The target is ThiS, a small sulfur carrier protein of bacterial thiamine biosynthesis. Its site for the binder is a patch of strands edged by loops, offering both hydrophobic side chains and exposed backbone.

Target sequence: MRVTVDVKGEETHEVDLETAEGTPAARSSPPTYAELLAAIDYSPHEVSVLVDGHPVPEDQPVETDEVTVLRLIKGG

The starting design, a minibinder of 74 residues: SLRALRRRARRKARKLLRLVDIYEERGIDSPSEIRAYRKLVRIARGRLSVEQMRELIGMLESLIAMKEGVIAAQ

Predicted structure:
Amino acid sequence: MRVTVDVKGEETHEVDLETAEGTPAARSSPPTYAELLAAIDYSPHEVSVLVDGHPVPEDQPVETDEVTVLRLIKGG
Amino acid sequence: SLRALRRRARRKARKLLRLVDIYEERGIDSPSEIRAYRKLVRIARGRLSVEQMRELIGMLESLIAMKEGVIAAQ
Repeated sequence: MRVTVDVKGEETHEVDLETAEGTPAARSSPPTYAELLAAIDYSPHEVSVLVDGHPVPEDQPVETDEVTVLRLIKGG
Repeated sequence: SLRALRRRARRKARKLLRLVDIYEERGIDSPSEIRAYRKLVRIARGRLSVEQMRELIGMLESLIAMKEGVIAAQ
């Protein structure tokens, strides 16, 4: 599953969450938003993840291919 | 201006937070959903870029309208 992560005002990430190619028997459910954030080195404490304009719990499975992220600015 | 955008975002965030508190009191959203909304409010009150603030204000307005609608239907 390929997910587009739009970090508003910064950059867009393309993240492949598909586990079937790498570990065919290892995963039976989609990764969570927390795992998505870890894949792009973002701390859950610094960001709010939104789907269709709604904030989502970070422990919820990723069920969409488009995600918006708002993150706190460092340094200015 | 940036100050005006920040002031509007902060005002909308406070209004959303009041609605989130009502939802929690009435058991409308799950605890994890309530936490996700509270995190959004915390981020909204922090330092964001101009683009993020404009996007945020629109999202907050939509969320406020939706939450008010649910309460009104109670």

At the start, the binder's helix 2 lies against target residues Pro44 to Val47 and Pro55 to Glu58. Helix 3 covers the target's Leu50 and Leu70, and the loop between these helices meets the target's Ile73. Each step makes one mutation in the running best. All structures and changes in binding described here are predictions, not measurements.

Problem: How does Y37I, in helix 2, compare with the starting design?

Solution: It scores below the start, which remains the running best. Isoleucine rests against the target's Pro55, as tyrosine does, and binder Met66 gains contact with target His54. The contacts show no obvious loss, but a flat ring may cover proline better than a branched aliphatic side chain does.

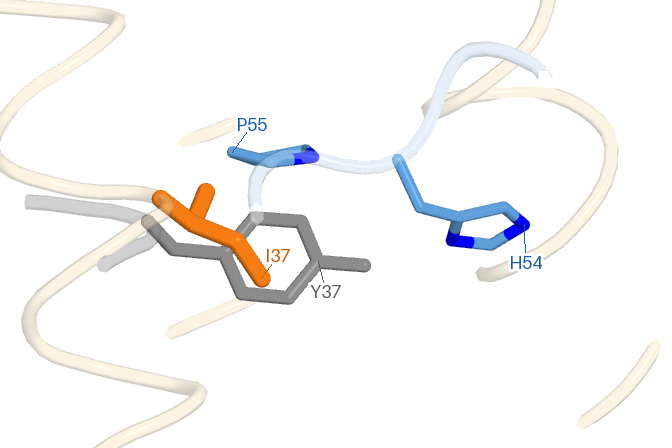
Y37I is shown with the old side chain in gray, the new one in orange, and target His54 and Pro55 in blue. Here and below, any dashes link polar atoms that lie close in one sampled model; a bond that most other predictions lack is treated as absent in the text.

Problem: What follows when K39H replaces a lysine in helix 2 with histidine?

Solution: The modelled interface improves, and K39H is carried forward. Lysine forms a salt bridge with target Glu58 and a hydrogen bond to the backbone of target Pro44. Histidine gives up the bridge but bonds to the target backbone at both Pro44 and Val47, while lying against His45 and Ser48. Elsewhere, binder Gln52 gains a hydrogen bond to target Glu10. A compact polar ring fitted to the backbone probably offers more here than a flexible charged chain.

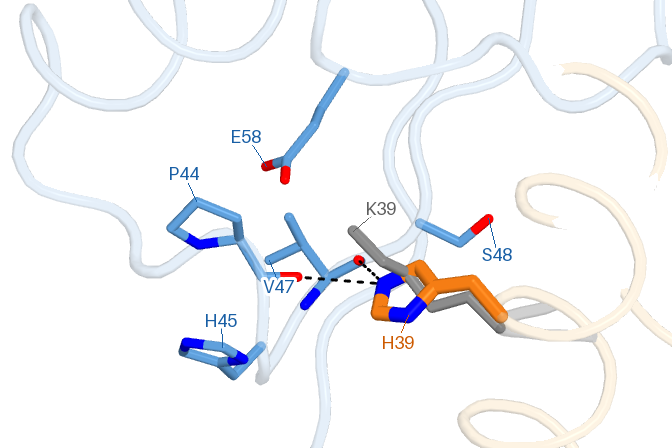
K39H is shown with target Pro44, His45, Val47, Ser48 and Glu58.

Problem: L56P puts proline in helix 3. What is the expected effect?

Solution: It is predicted to weaken binding and is dropped. Either residue touches target Leu70, but binder Gln52 loses its hydrogen bonds to target Glu10 and the Arg71 backbone. A new salt bridge from binder Glu55 to target Lys8 does not compensate. Proline lacks the amide hydrogen that a helix uses, so it may disturb the turn carrying Gln52.

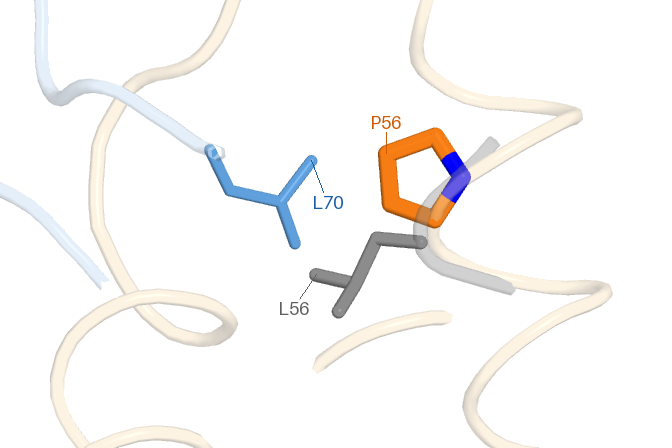
L56P is shown beside target Leu70.

Problem: How does the design fare with I43M, which lengthens a hydrophobic side chain in helix 2?

Solution: It is a poorer predicted binder, so Ile43 stays. Methionine keeps the contacts with target Val47, Ser48 and Leu72, leaves Glu46, and reaches Leu70 and Arg71. Binder Gln52 also loses its hydrogen bond to target Glu10. Wider reach need not mean a better fit, and the stiffer isoleucine may cost less to hold in place.

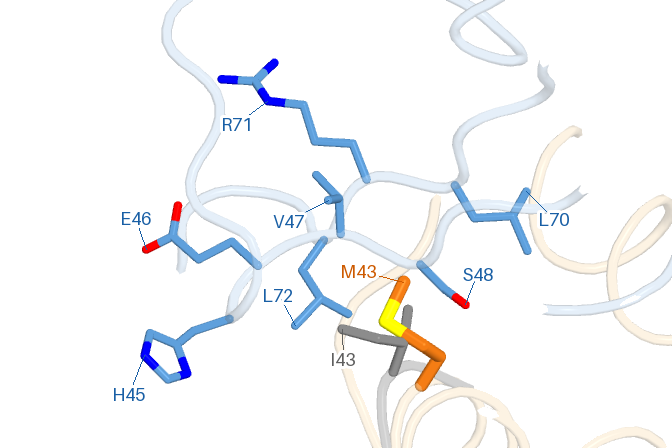
I43M is shown among target His45 to Ser48 and Leu70 to Leu72.

Problem: What does Y37I do now that the running best carries K39H?

Solution: The modelled interface deteriorates again, and Tyr37 is kept. In this background tyrosine hydrogen-bonds to target His54 as well as touching Pro55. Isoleucine retains only the proline contact, and binder Arg42 loses its bond to the backbone of target His45. Since isoleucine also fares worse when there is no His54 bond to lose, shape is the likelier common cause.

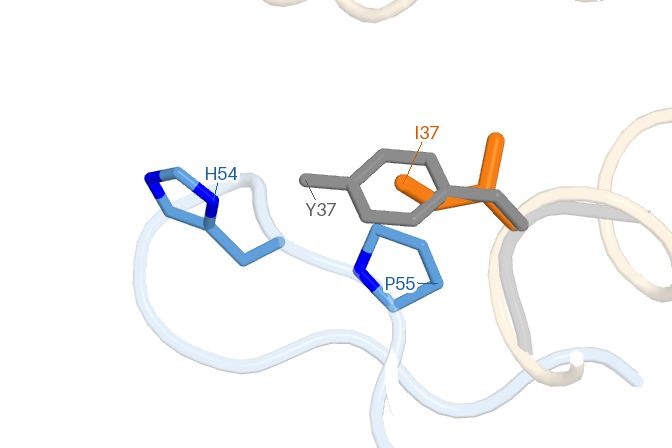
Y37I is shown next to target His54 and Pro55.

Problem: E51N exchanges an acid for an amide early in helix 3. Where does it rank?

Solution: It scores above the running best and joins K39H. Glutamate merely touches target Gly9, whereas asparagine also hydrogen-bonds to its backbone. Nearby, binder Ser49 gains a hydrogen bond to target Glu10, while binder Gln52 gives up its bonds to target Lys8 and Glu10 and rests against Glu10 instead. The gain could come from this rearranged network or from removing a negative charge near Glu10.

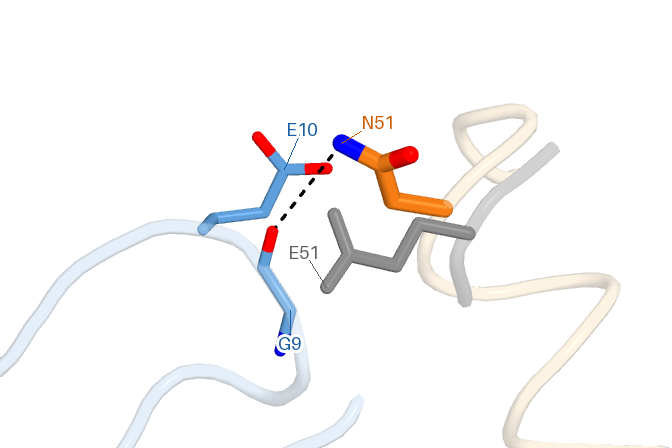
E51N is shown with target Gly9 and Glu10.

Problem: Farther along helix 3, what difference does L63M make?

Solution: Predicted binding is about the same, and Leu63 remains. Leucine touches target His54 and Pro55, methionine only Pro55. Binder Tyr37 loses its hydrogen bond to target His54, while binder Arg35 gains a salt bridge with target Asp59. The gains and losses may roughly cancel.

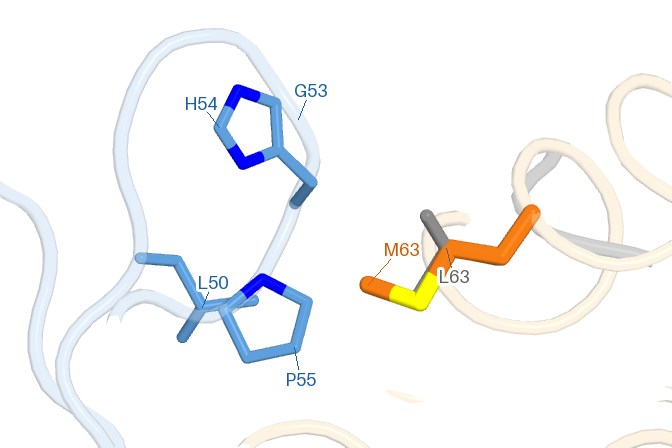
L63M is shown with target Leu50, Gly53, His54 and Pro55.

Problem: What happens when A36L gives helix 2 a larger hydrophobic side chain?

Solution: The design scores far below the running best and is set aside. Alanine's methyl group nestles against target Pro55, Val56 and Pro57. With leucine, the binder cannot be placed reliably, so there are no new contacts to interpret. The helix probably lies too close to this loop to admit the extra bulk.

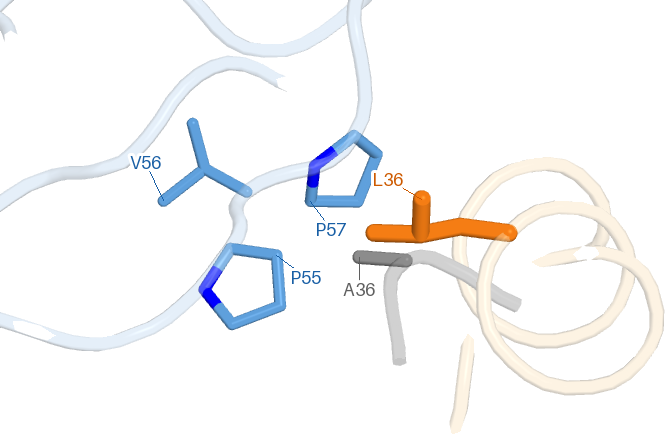
A36L is shown with target Pro55, Val56 and Pro57.

Problem: H39Y swaps one aromatic ring for another in helix 2. How does the model respond?

Solution: The modelled interface deteriorates sharply, and His39 stays. Histidine's hydrogen bonds to the target backbone at Pro44 and Val47 disappear, and tyrosine only grazes the target's His45, Val47 and Glu58. Binder Ile43 also loses contact with target Glu46 and Leu70. The position seems to depend on histidine's size and the placement of its nitrogens, which tyrosine cannot reproduce.

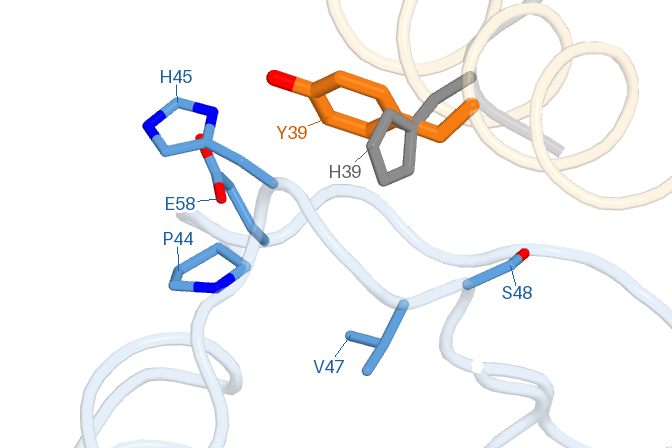
H39Y is shown amid target Pro44, His45, Val47, Ser48 and Glu58.

Problem: How does S49H, in the loop between helices 2 and 3, compare with the running best?

Solution: The two score about level, and serine is retained. Serine hydrogen-bonds to target Glu10, whereas histidine simply leans against it. This suggests that the bond is worth little or that packing can stand in for it.

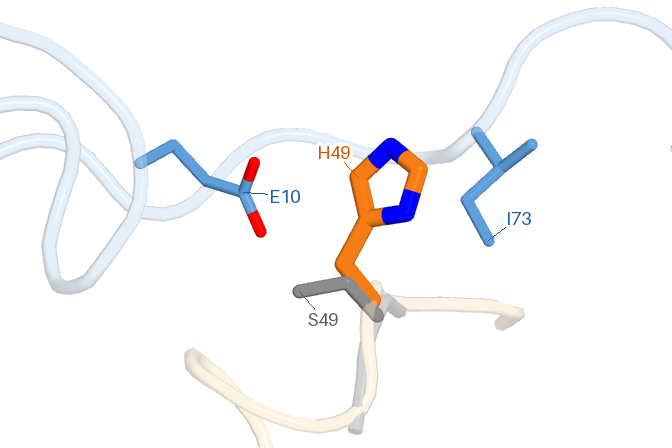
S49H is shown with target Glu10 and Ile73.

Problem: In the same loop, what is the effect of L48Y?

Solution: It is predicted to weaken binding greatly and is not kept. Tyrosine touches target Leu72, as leucine does, and the losses appear next door. Binder Arg47 no longer makes its backbone-to-backbone hydrogen bond with target Ile73 or lies against Ile73 and Gly76. Accommodating the larger ring may pull the loop away from the target's tail.

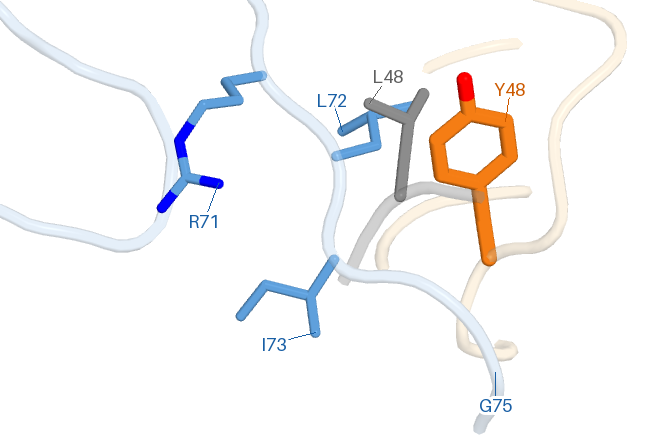
L48Y is shown with target Arg71, Leu72, Ile73 and Gly75.

Problem: G46Y adds an aromatic side chain to this loop. What is the outcome?

Solution: The result is a much poorer predicted binder, so Gly46 stays. Glycine only brushes target Leu72, and tyrosine finds no lasting partner on the target. Binder Arg47 again loses its backbone bond and packing with target Ile73. Glycine allows backbone angles that other residues resist, and the loop may need that freedom, or simply the space.

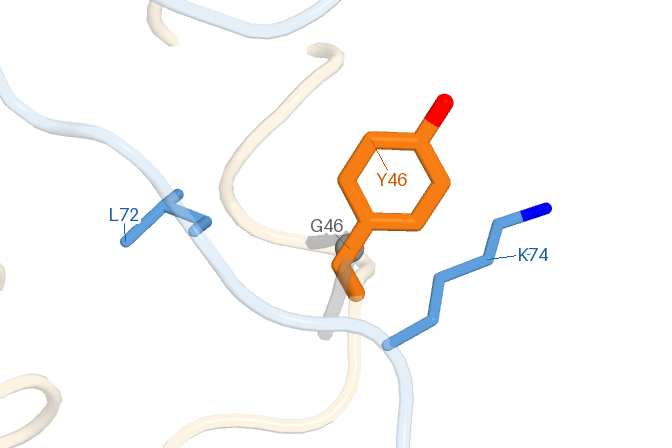
G46Y is shown with target Leu72 and Lys74.

Problem: What does Y37F, which removes a hydroxyl group in helix 2, do to the design?

Solution: Predicted binding is essentially unchanged, and the running best keeps tyrosine. Phenylalanine cannot hydrogen-bond to target His54, but it sits against both His54 and Pro55. Taken with the Y37I steps, this suggests that the aromatic ring matters more than the hydroxyl.

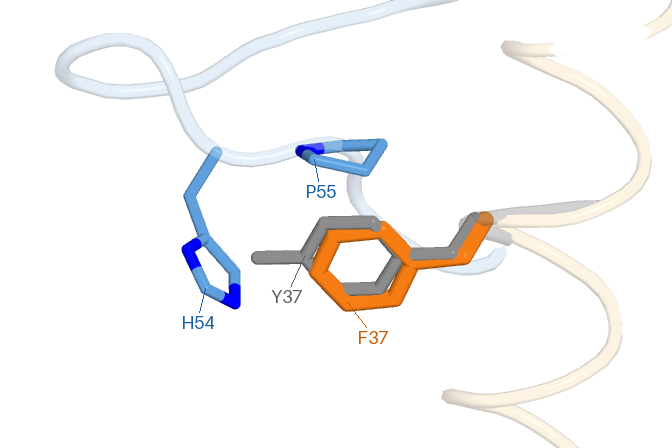
Y37F is shown beside target His54 and Pro55.

Problem: S49R places a positive charge in the binder's loop. How does it score?

Solution: It scores about even with the running best and is not adopted. Arginine forms a salt bridge with target Glu10 in place of serine's hydrogen bond and also reaches target Ile73. Meanwhile, binder Asn51 loses its bond to the backbone of target Gly9. Surface salt bridges often yield little because water already solvates both charges, which may be the case here.

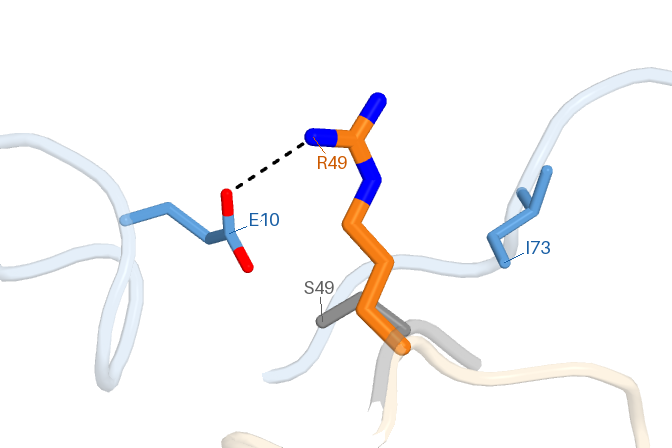
S49R is shown near target Glu10 and Ile73.

Problem: How does the design respond to A36I, which brings a beta-branched side chain into helix 2?

Solution: It is a far poorer predicted binder, and Ala36 is retained. As with leucine, no trustworthy arrangement of the complex emerges to replace alanine's fit against target Pro55, Val56 and Pro57. The same result from two differently branched side chains points to size as the obstacle.

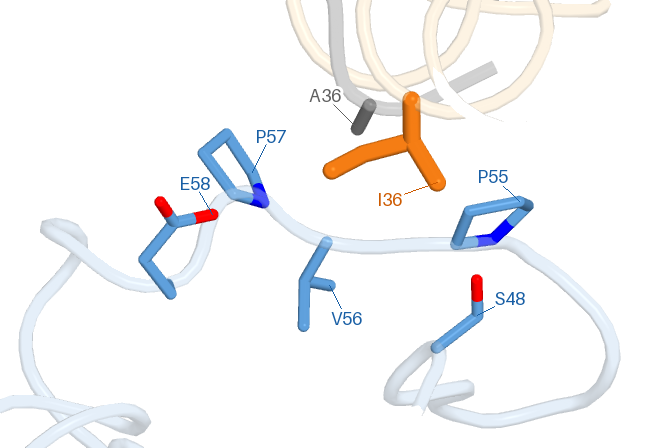
A36I is shown with target Ser48 and Pro55 to Glu58.

Problem: E33L turns an acidic residue of helix 2 into a hydrophobic one. What follows?

Solution: The modelled interface deteriorates markedly, so Glu33 stays. Glutamate hardly reaches target Pro57, while leucine makes real contact with it, but the binder as a whole shifts. Binder Ile43, Arg47 and Ser49 lose interactions with target Glu46, Gly76 and Glu10, respectively. The local gain apparently comes at the expense of alignment across the site.

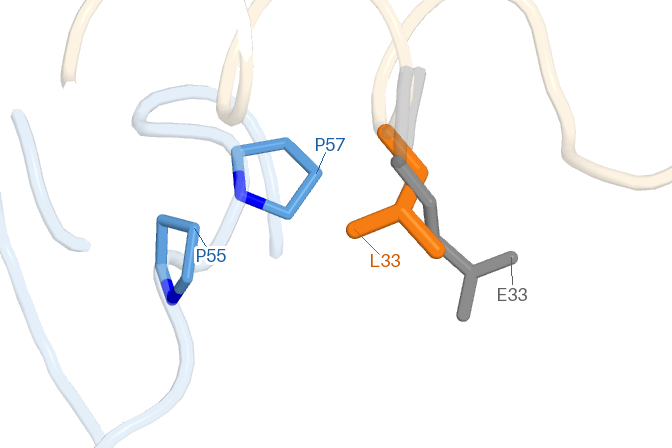
E33L is shown with target Pro55 and Pro57.

Problem: Where does N51T, which puts threonine early in helix 3, stand against the running best?

Solution: It is a comparable predicted binder, and Asn51 remains. Threonine touches target Gly9 without asparagine's hydrogen bond. Target Leu70 gains contact with binder Leu56 and loses it with binder Ile43 and Met59. The Gly9 bond thus looks dispensable, and the earlier benefit of E51N may owe more to a shorter, uncharged side chain.

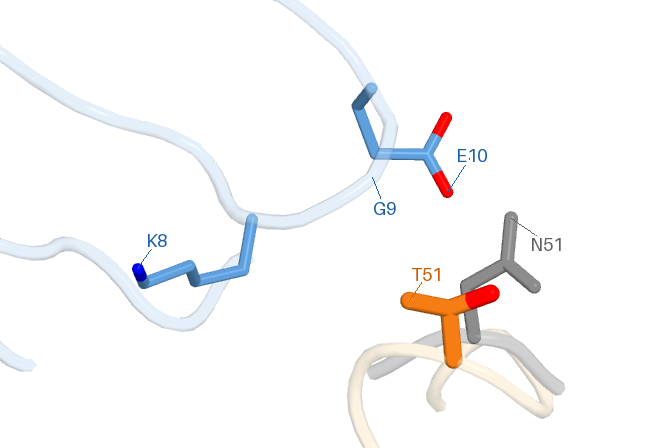
N51T is shown with target Lys8, Gly9 and Glu10.

The best design overall is K39H/E51N, which scores above the start and has a confidently predicted interface.

Its sequence: SLRALRRRARRKARKLLRLVDIYEERGIDSPSEIRAYRHLVRIARGRLSVNQMRELIGMLESLIAMKEGVIAAQ

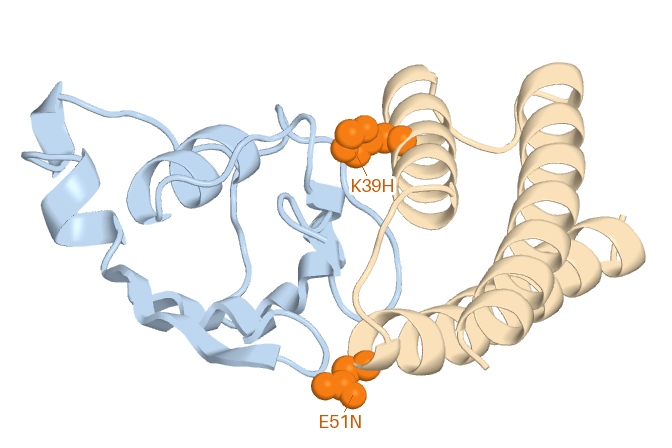
The whole complex is shown with the target in pale blue, the binder in pale orange, and the K39H/E51N side chains as orange spheres.

For this target, the predictions favor a closely fitted helix 2. That means a small residue at binder position 36 against target Pro55 to Pro57, an aromatic ring at 37 beside target His54 and Pro55, and histidine at 39 to bond with the target backbone at Pro44 and Val47. At binder position 43, isoleucine is preferred to methionine.

In the binder's loop, they favor Gly46 and Leu48, which appear to keep Arg47 paired with the backbone of target Ile73, while position 49 accepts serine, histidine or arginine. In helix 3, a short, neutral polar residue suits position 51 near target Gly9 and Glu10. Binder Met59, never varied here, covers target Leu50 and Leu70, and either leucine or methionine serves at binder position 63.

The changes to avoid in the binder, by these predictions, are bulky residues at 36, tyrosine at 39, 46 or 48, isoleucine at 37, proline at 56 and leucine at 33. Added hydrophobic bulk is a poor trade when it moves the binder or costs hydrogen bonds to the target's backbone.